The binder covers a largely hydrophobic surface of the excisionase from Enterobacterales, formed by the N-terminal loop, short strands and neighbouring helices. It is a nanobody (VHH) of 122 residues, and it meets this surface with its three CDR loops and part of its framework. All structures and binding effects described here, however plausible, are computed and not measured.

Target sequence: MINLDCIPISAYCQYTGESVEAINKRLQRQFWIEGVHVLKVNGAKERWIDLVEVSKWARRNKMNLSSLGG

Starting binder: EVQLVESGGGLVQAGGSLRLFCAASGFTDRIILMAWLRQAPGKRREWVAMILSDGTTHYADSVKDRFTISRDNAKNTVSLQMNSLKPEDTAIYFCAALSSRSYPYLRFKRHWGQGTQVTVSS

In silico complex, binder last:
Amino acid sequence: MINLDCIPISAYCQYTGESVEAINKRLQRQFWIEGVHVLKVNGAKERWIDLVEVSKWARRNKMNLSSLGG
Amino acid sequence: EVQLVESGGGLVQAGGSLRLFCAASGFTDRIILMAWLRQAPGKRREWVAMILSDGTTHYADSVKDRFTISRDNAKNTVSLQMNSLKPEDTAIYFCAALSSRSYPYLRFKRHWGQGTQVTVSS
């Protein structure tokens, strides 16, 4: 329905300056969760980022991404 | 404040082409992407095309190879070229933008136009 809630991982990385590798490590450490913050979409070649869930996570963790957005 | 105003909608026969325009103004935040979405009668609004700040584009499978999103920085406009139109493309088309003031806090703002009607007759 409102597709601007989720964006391609490449768009997210372009905005944040983060690498895909950094996101993969965040998933590995379970700071982000597959199926919650990072989604596989049927028919899509790349993963998508759920901006609603990422925003909630960021608020809960108070600027953890500021140390990583380099 | 960001304002998005669509134009170029109308009635066209199946197989025809139409070009939509979105005039954007009031950008004060960093724009992450601009997009076109559409809502057909009785259906949920769906994304159609996105263009990132570096010019990279993404398309929904249903419109891939028929629609082209582009940006004209000189006129501060985003457009959607729609070719090989089908009755199923009939919808209200919305211009949208995603922005953020500060990426460390990941606070995203969404901006919407009023929509423009596209009707494809068989």
């Amino acid at each position: 329905m409102i597709n601007l809630d989720c964006i391609p991982i490449s768009a997210y990385c372009q905005y944040t300056g983060e690498s895909v590798e950094a996101i993969n490590k965040r998933l590995q450490r379970q700071f982000w969760i597959e199926g919650v913050h990072v989604l596989k979409v049927n028919g899509a070649k790349e993963r998508w980022i759920d901006l609603v869930e990422v925003s909630k996570w960021a608020r809960r963790n108070k600027m953890n991404l500021s140390s990583l957005g380099g | 404040e960001v304002q998005l105003v669509e134009s170029g909608g109308g009635l066209v026969q199946a197989g025809g082409s139409l070009r939509l325009f979105c005039a954007a103004s009031g950008f004060t935040d960093r724009i992450i992407l601009m997009a076109w979405l559409r809502q057909a009668p009785g259906k949920r609004r769906e994304w159609v095309a996105m263009i990132l700040s570096d010019g990279t584009t993404h398309y929904a499978d249903s419109v891939k190879d028929r629609f082209t999103i582009s940006r004209d920085n000189a006129k501060n406009t985003v457009s959607l070229q729609m070719n090989s139109l089908k009755p199923e493309d009939t919808a209200i088309y919305f211009c949208a933008a995603l922005s953020s003031r500060s990426y460390p806090y990941l606070r995203f703002k969404r901006h919407w136009g009023q929509g423009t009607q596209v009707t494809v007759s068989s």

Residues are numbered sequentially along each chain, not by an antibody scheme. Each candidate is built from and compared with the working design, the best one so far.

## Candidate 1

R107D with R110S merits a look because it is predicted to impair binding. In the binder's CDR3, Asp107 turns a like-charge encounter with target Arg59 into a salt bridge. Ser110, however, gives up the arginine's salt bridge to target Asp5 and hydrogen bond to the target Leu4 backbone. The loss may outweigh the gain, and neither mutation is kept.

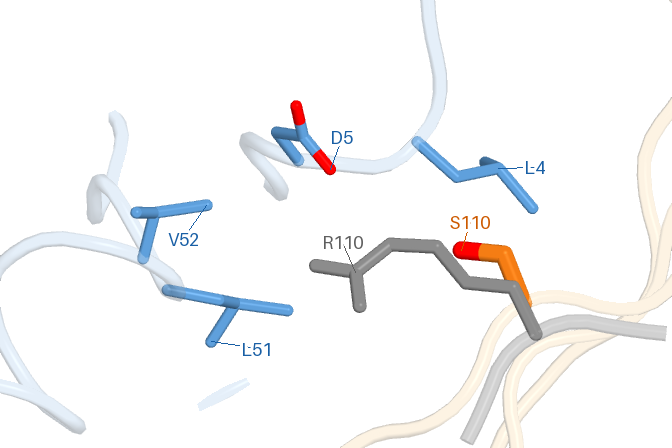
R110S, with the old side chain gray, the new one orange, and target Leu4, Asp5, Leu51 and Val52 blue. In every panel, a dashed line is a polar contact in that particular model; a bond that most other predictions lack is treated as absent in the text.

## Candidate 2

For A96S with L106G, predicted affinity is sharply down. Binder Ala96 only grazes target Leu4, whereas Leu106 in CDR3 rests against target Val54, Ala58 and Leu65. The variant cannot be placed reliably on the target. Removing the leucine's hydrophobic bulk is the likelier cause, though it is not tested alone. Both mutations are dropped.

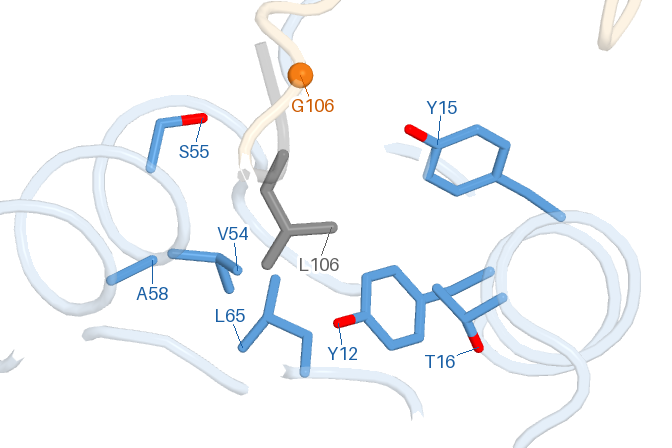
L106G among target Tyr12, Val54, Ser55, Ala58 and Leu65.

## Candidate 3

R30H with S100L is expected to make a looser binder than the working design. Binder Arg30 (CDR1) and Ser100 (CDR3) both lie against target Tyr15 and hydrogen-bond to it, the arginine to its backbone. No dependable arrangement emerges for the variant. Histidine may lack the reach, or leucine may crowd the tyrosine, and the pair is discarded.

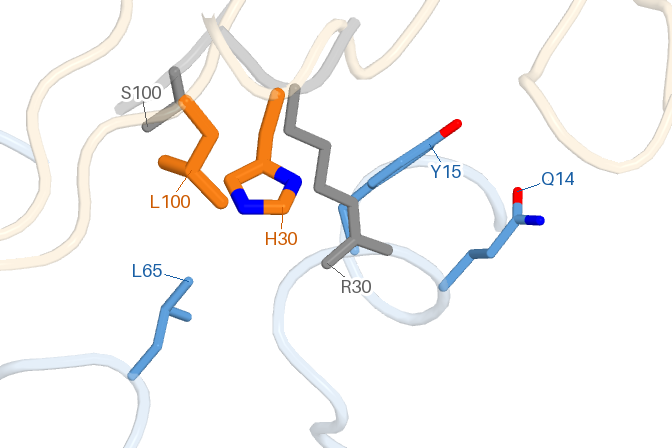
S100L and R30H near target Gln14, Tyr15 and Leu65.

## Candidate 4

Were the binder to take on A97Y and R110Y, the predicted result would be a large loss of binding. Both CDR3 positions lie near target Leu4, and the new contacts are uncertain. Tyrosine cannot reproduce the salt bridge from binder Arg110 to target Asp5, and a ring may not fit where the small Ala97 sits. The starting design stays.

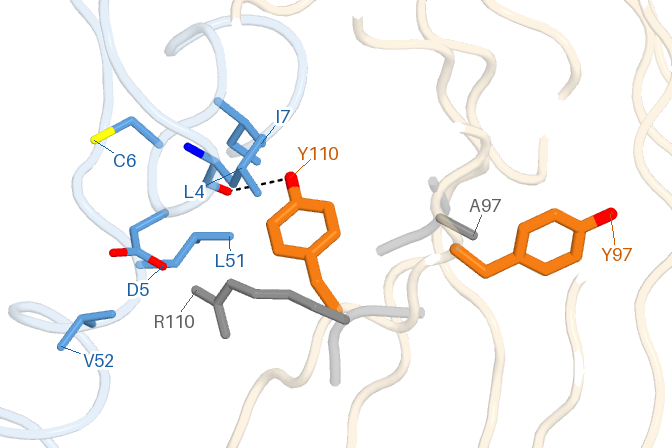
R110Y and A97Y beside target Leu4, Asp5, Ile7 and Leu51.

## Candidate 5

H58P with L98I merits a look because it is predicted to improve binding. In CDR2, Pro58 retains little of the histidine's contact with target Pro8. In CDR3, Ile98 keeps target Leu51 and also reaches target Leu4, while the backbone of binder Arg101 gains a hydrogen bond to target Tyr15. Isoleucine's branching may suit this hydrophobic patch, but neither mutation can be credited separately. Both enter the working design.

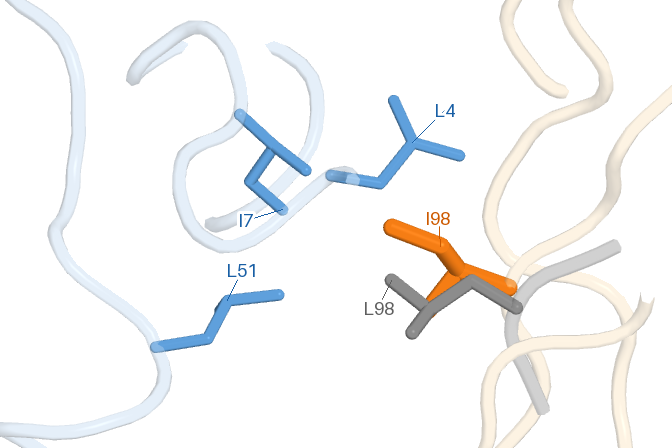
L98I with target Leu4, Ile7 and Leu51.

## Candidate 6

For Y103P with Y105S, computed affinity is up. Binder Tyr103, which by now contacts target Thr16 and hydrogen-bonds to target Glu18, becomes a proline that only brushes target Tyr15. Binder Ser105 preserves a backbone hydrogen bond to that tyrosine, and the intervening Pro104 settles onto target Tyr15 and Thr16. The pair may help by reshaping CDR3, and both are carried forward.

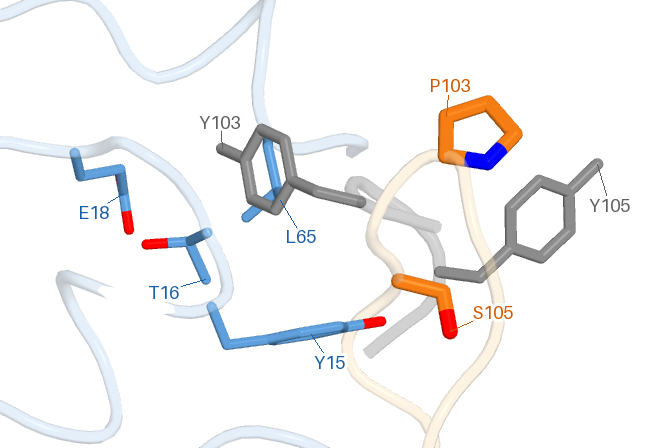
Y105S and Y103P near target Tyr15, Thr16, Glu18 and Leu65.

## Candidate 7

P58F is expected to leave the binder neither tighter nor looser. The new CDR2 ring lies against target Pro8 and Glu46, where proline makes scant contact, but binder Asp54 loses its backbone hydrogen bond to target Gln14. These effects may cancel, or the position may matter little. The binder keeps Pro58.

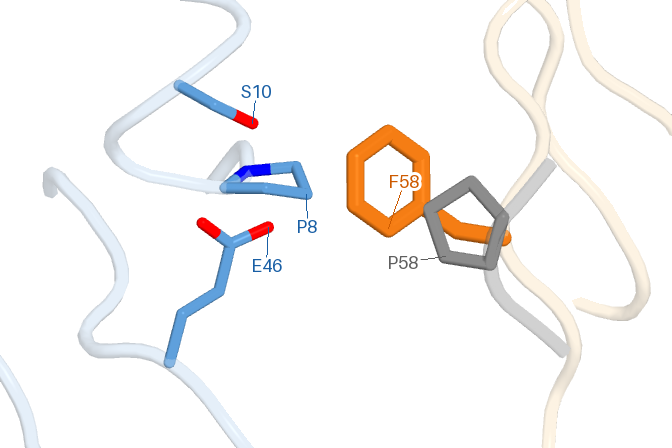
P58F beside target Pro8, Ser10 and Glu46.

## Candidate 8

Were S100A and R101P introduced, modelled binding would weaken. Binder Ala100 still touches target Tyr15 but lacks the hydroxyl to bond with it, while Pro101 keeps the backbone hydrogen bond. Binder Pro104 also lifts off target Tyr15 and Thr16, and binder Arg30 loses its bond to the target Gln14 backbone. A shift of CDR3 may be responsible, and the pair is not retained.

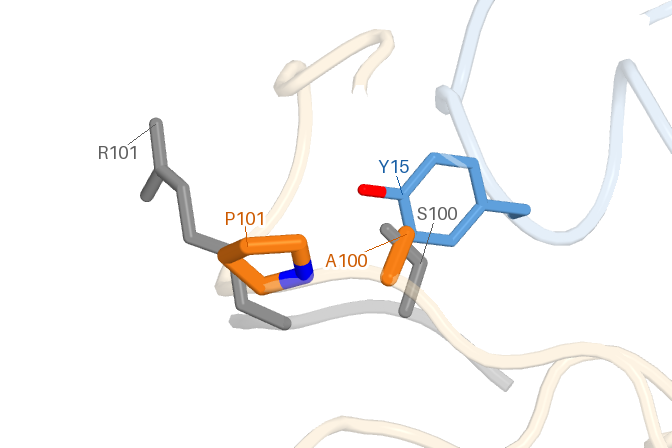
S100A and R101P next to target Tyr15.

## Candidate 9

L52V with I98P deserves attention because it is predicted to impair binding severely. Beforehand, Leu52 in CDR2 contacts target Ala11, and binder Ile98 spans target Leu4 and Leu51. Afterwards the binder's position is uncertain. Proline, which restricts the backbone and lacks an amide hydrogen, may distort the base of CDR3, although valine could contribute too. Neither is kept.

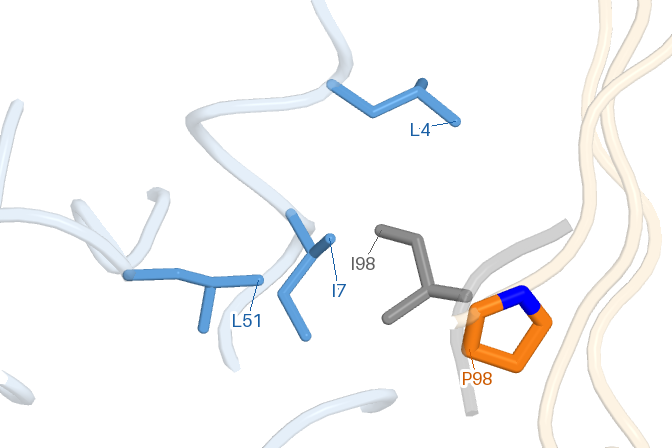
I98P, laid onto the earlier design's pose, with target Leu4, Ile7 and Leu51.

## Candidate 10

For I98M with F108Y, predicted affinity falls steeply. In CDR3, Met98 extends its contacts to target Ile7, and Tyr108 hydrogen-bonds to target Asp5 but leaves target Tyr15. Binder Arg30 also stops resting on that tyrosine, and framework Leu37 parts from target Leu4. Despite some gains elsewhere, poorer burial of the target's tyrosine may be costly. The working design is unchanged.

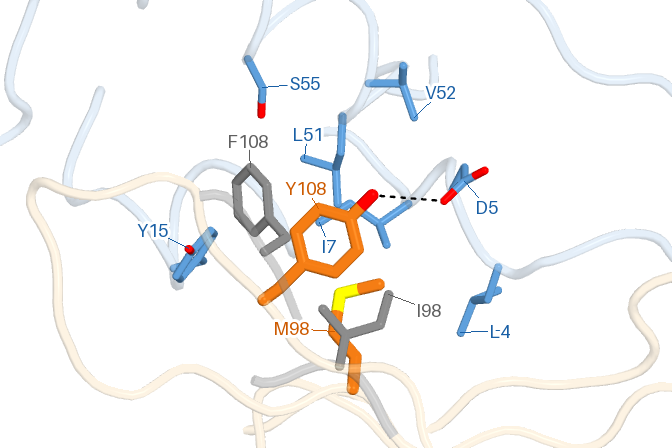
F108Y and I98M among target Leu4, Asp5, Ile7, Tyr15 and Leu51.

## Candidate 11

I32T with A96I is expected to make a much looser binder. Ile32 in CDR1 leans on target Tyr15, and binder Ala96 scarcely reaches target Leu4. With no trustworthy model of the new complex, the cause is open: threonine offers the ring less hydrophobic surface, and isoleucine may overfill the base of CDR3. Both are set aside.

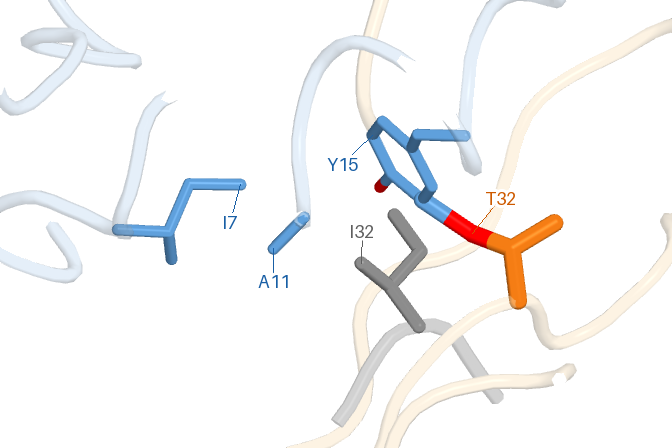
I32T near target Ile7, Ala11 and Tyr15.

## Candidate 12

Were the binder to adopt L52S, predicted binding would stay about the same. Serine still contacts target Ala11, and its CDR2 neighbours Asp54 and Thr56 gain hydrogen bonds to target Ser10. Meanwhile, bonds from binder Asp54 and Arg30 to target Gln14 disappear. This looks like an even exchange of polar contacts, and the binder retains Leu52.

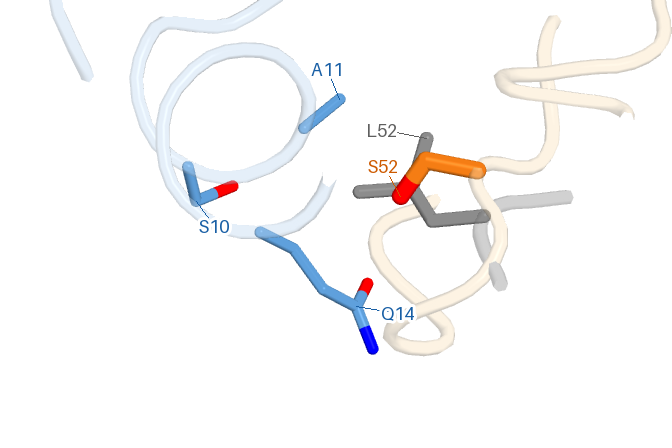
L52S with target Ser10, Ala11 and Gln14.

## Candidate 13

I98L, a reversion, deserves attention because it is predicted to leave binding essentially unchanged. Binder Leu98 keeps target Leu51 and trades target Leu4 for Ile7, while binder Leu33 and Arg110 take over the vacated contact. Either isomer appears to serve in this background, which cautions against assigning the gain in candidate 5 to L98I alone. Isoleucine stays.

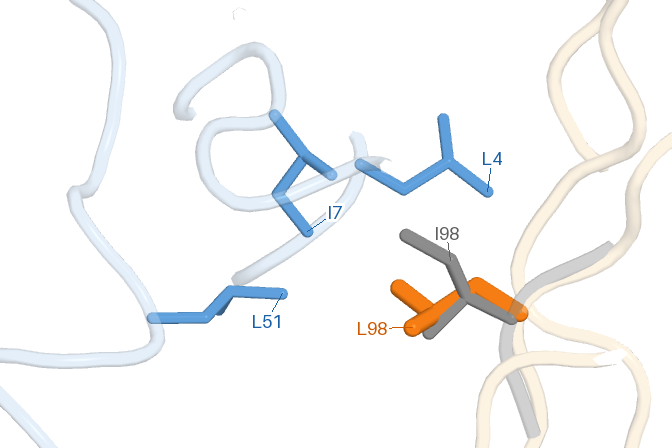
I98L beside target Leu4, Ile7 and Leu51.

## Candidate 14

For R30M with F108E, computed affinity is far lower. No reliable placement is found for the variant. Methionine cannot make the hydrogen bonds that binder Arg30 offers the backbone of target Gln14 and Tyr15. Glutamate puts a charge where binder Phe108 meets target Tyr15 and Leu51, probably at a high cost in desolvation. Either could explain the result, and both are dropped.

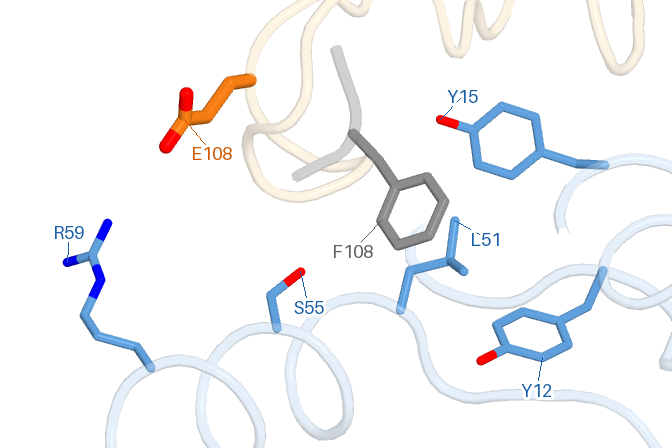
F108E, laid onto the earlier design's pose, with target Tyr12, Tyr15 and Leu51.

## Candidate 15

L106F is expected to give a binder about as tight as the working design. The CDR3 ring keeps target Val54, Ala58 and Leu65, and the backbone still bonds to target Ser55. It loses target Tyr12 but adds Trp57, Met63, Asn64 and Leu68. The site seems to accept a larger hydrophobe, although the contacts do not explain why wider coverage brings no gain. Leucine is retained.

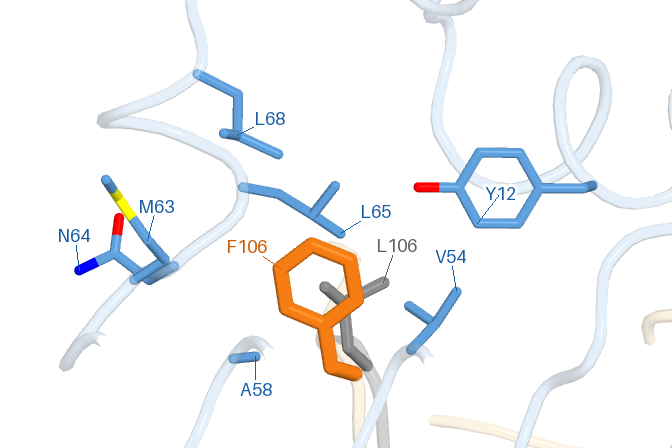
L106F among target Tyr12, Val54, Ala58, Met63, Leu65 and Leu68.

## Candidate 16

Were the binder to take on S100M, the predicted result would be a large loss of binding. Binder Ser100 sits against target Tyr15 and hydrogen-bonds to it, whereas the methionine variant has no well-defined bound position. This lone mutation suggests that there is little room for a long side chain here, consistent with candidate 3. It is not kept.

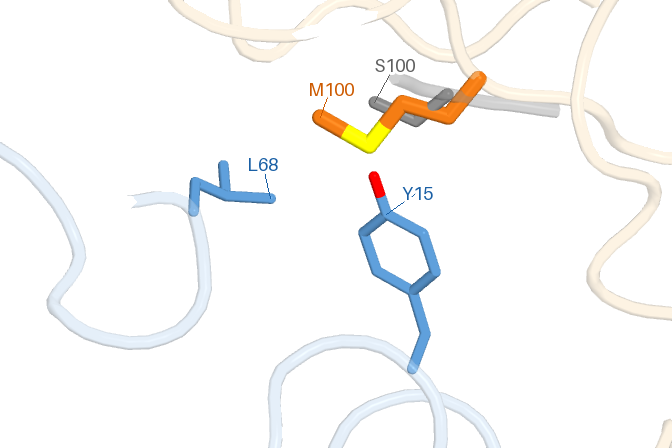
S100M near target Tyr15 and Leu68.

## Candidate 17

S100G merits a look because it is predicted to improve binding. Binder Gly100 gives up the hydrogen bond to target Tyr15 and hardly contacts it, so direct contacts do not account for the gain. Glycine may relieve crowding or allow a more favorable CDR3 backbone, which would fit the poorer results of candidates carrying alanine, leucine or methionine here. The mutation is adopted.

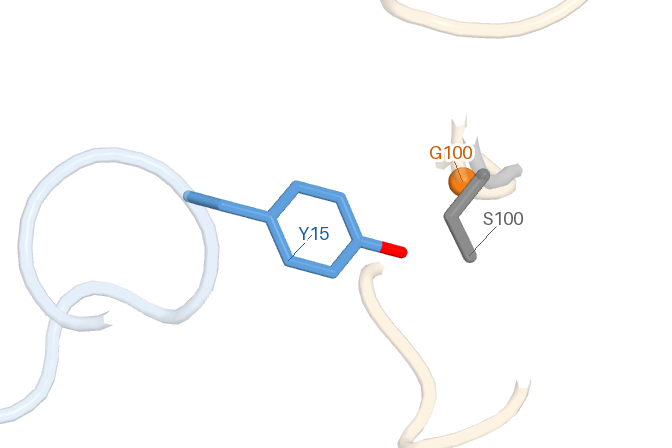
S100G next to target Tyr15.

## The resulting design

The best design overall carries H58P, L98I, S100G, Y103P and Y105S. It is predicted to bind far better than the starting binder, with moderate confidence in the modelled interface.

Final binder: EVQLVESGGGLVQAGGSLRLFCAASGFTDRIILMAWLRQAPGKRREWVAMILSDGTTPYADSVKDRFTISRDNAKNTVSLQMNSLKPEDTAIYFCAAISGRSPPSLRFKRHWGQGTQVTVSS

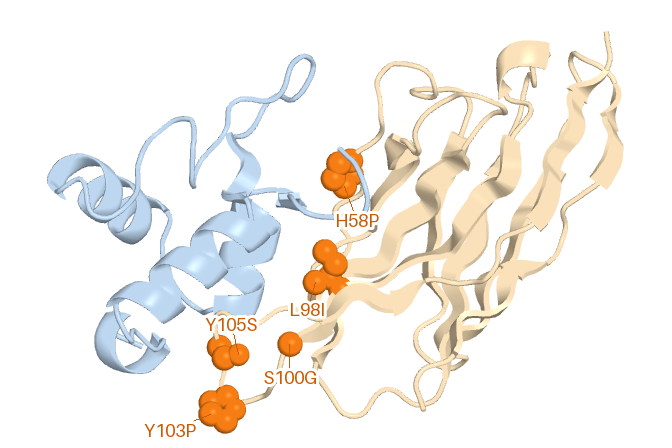
The whole final complex, with the target pale blue, the binder pale orange and the side chains that differ from the start as orange spheres.

## What the target asks of a binder

The predictions favor a binder that encloses target Tyr15. Binder Arg30, Ile32, Pro104 and Phe108 surround its side chain, while the backbone at binder positions 101 and 105 hydrogen-bonds to the residue. Loop shape appears to matter here: glycine is preferred at 100, and Pro103 with Ser105 is preferred to the original tyrosines.

The adjoining hydrophobic surface favors isoleucine or leucine at binder position 98, against target Leu51, and leucine or phenylalanine at 106, against target Val54, Ala58 and Leu65. Arginine at binder position 110 pairs with target Asp5 and seems worth keeping, although it, like Arg30, Ile32 and Phe108, is replaced only alongside another mutation. CDR2 is more tolerant, accepting serine at 52 or phenylalanine at 58.

The predictions argue most directly against a long side chain at binder position 100. Paired mutations also suggest avoiding bulk at 96 and 97, proline or methionine at 98, glycine at 106, and added polarity at 32 or 108. A new salt bridge, hydrogen bond or wider contact does not by itself ensure better predicted binding, particularly when it comes at the expense of existing packing.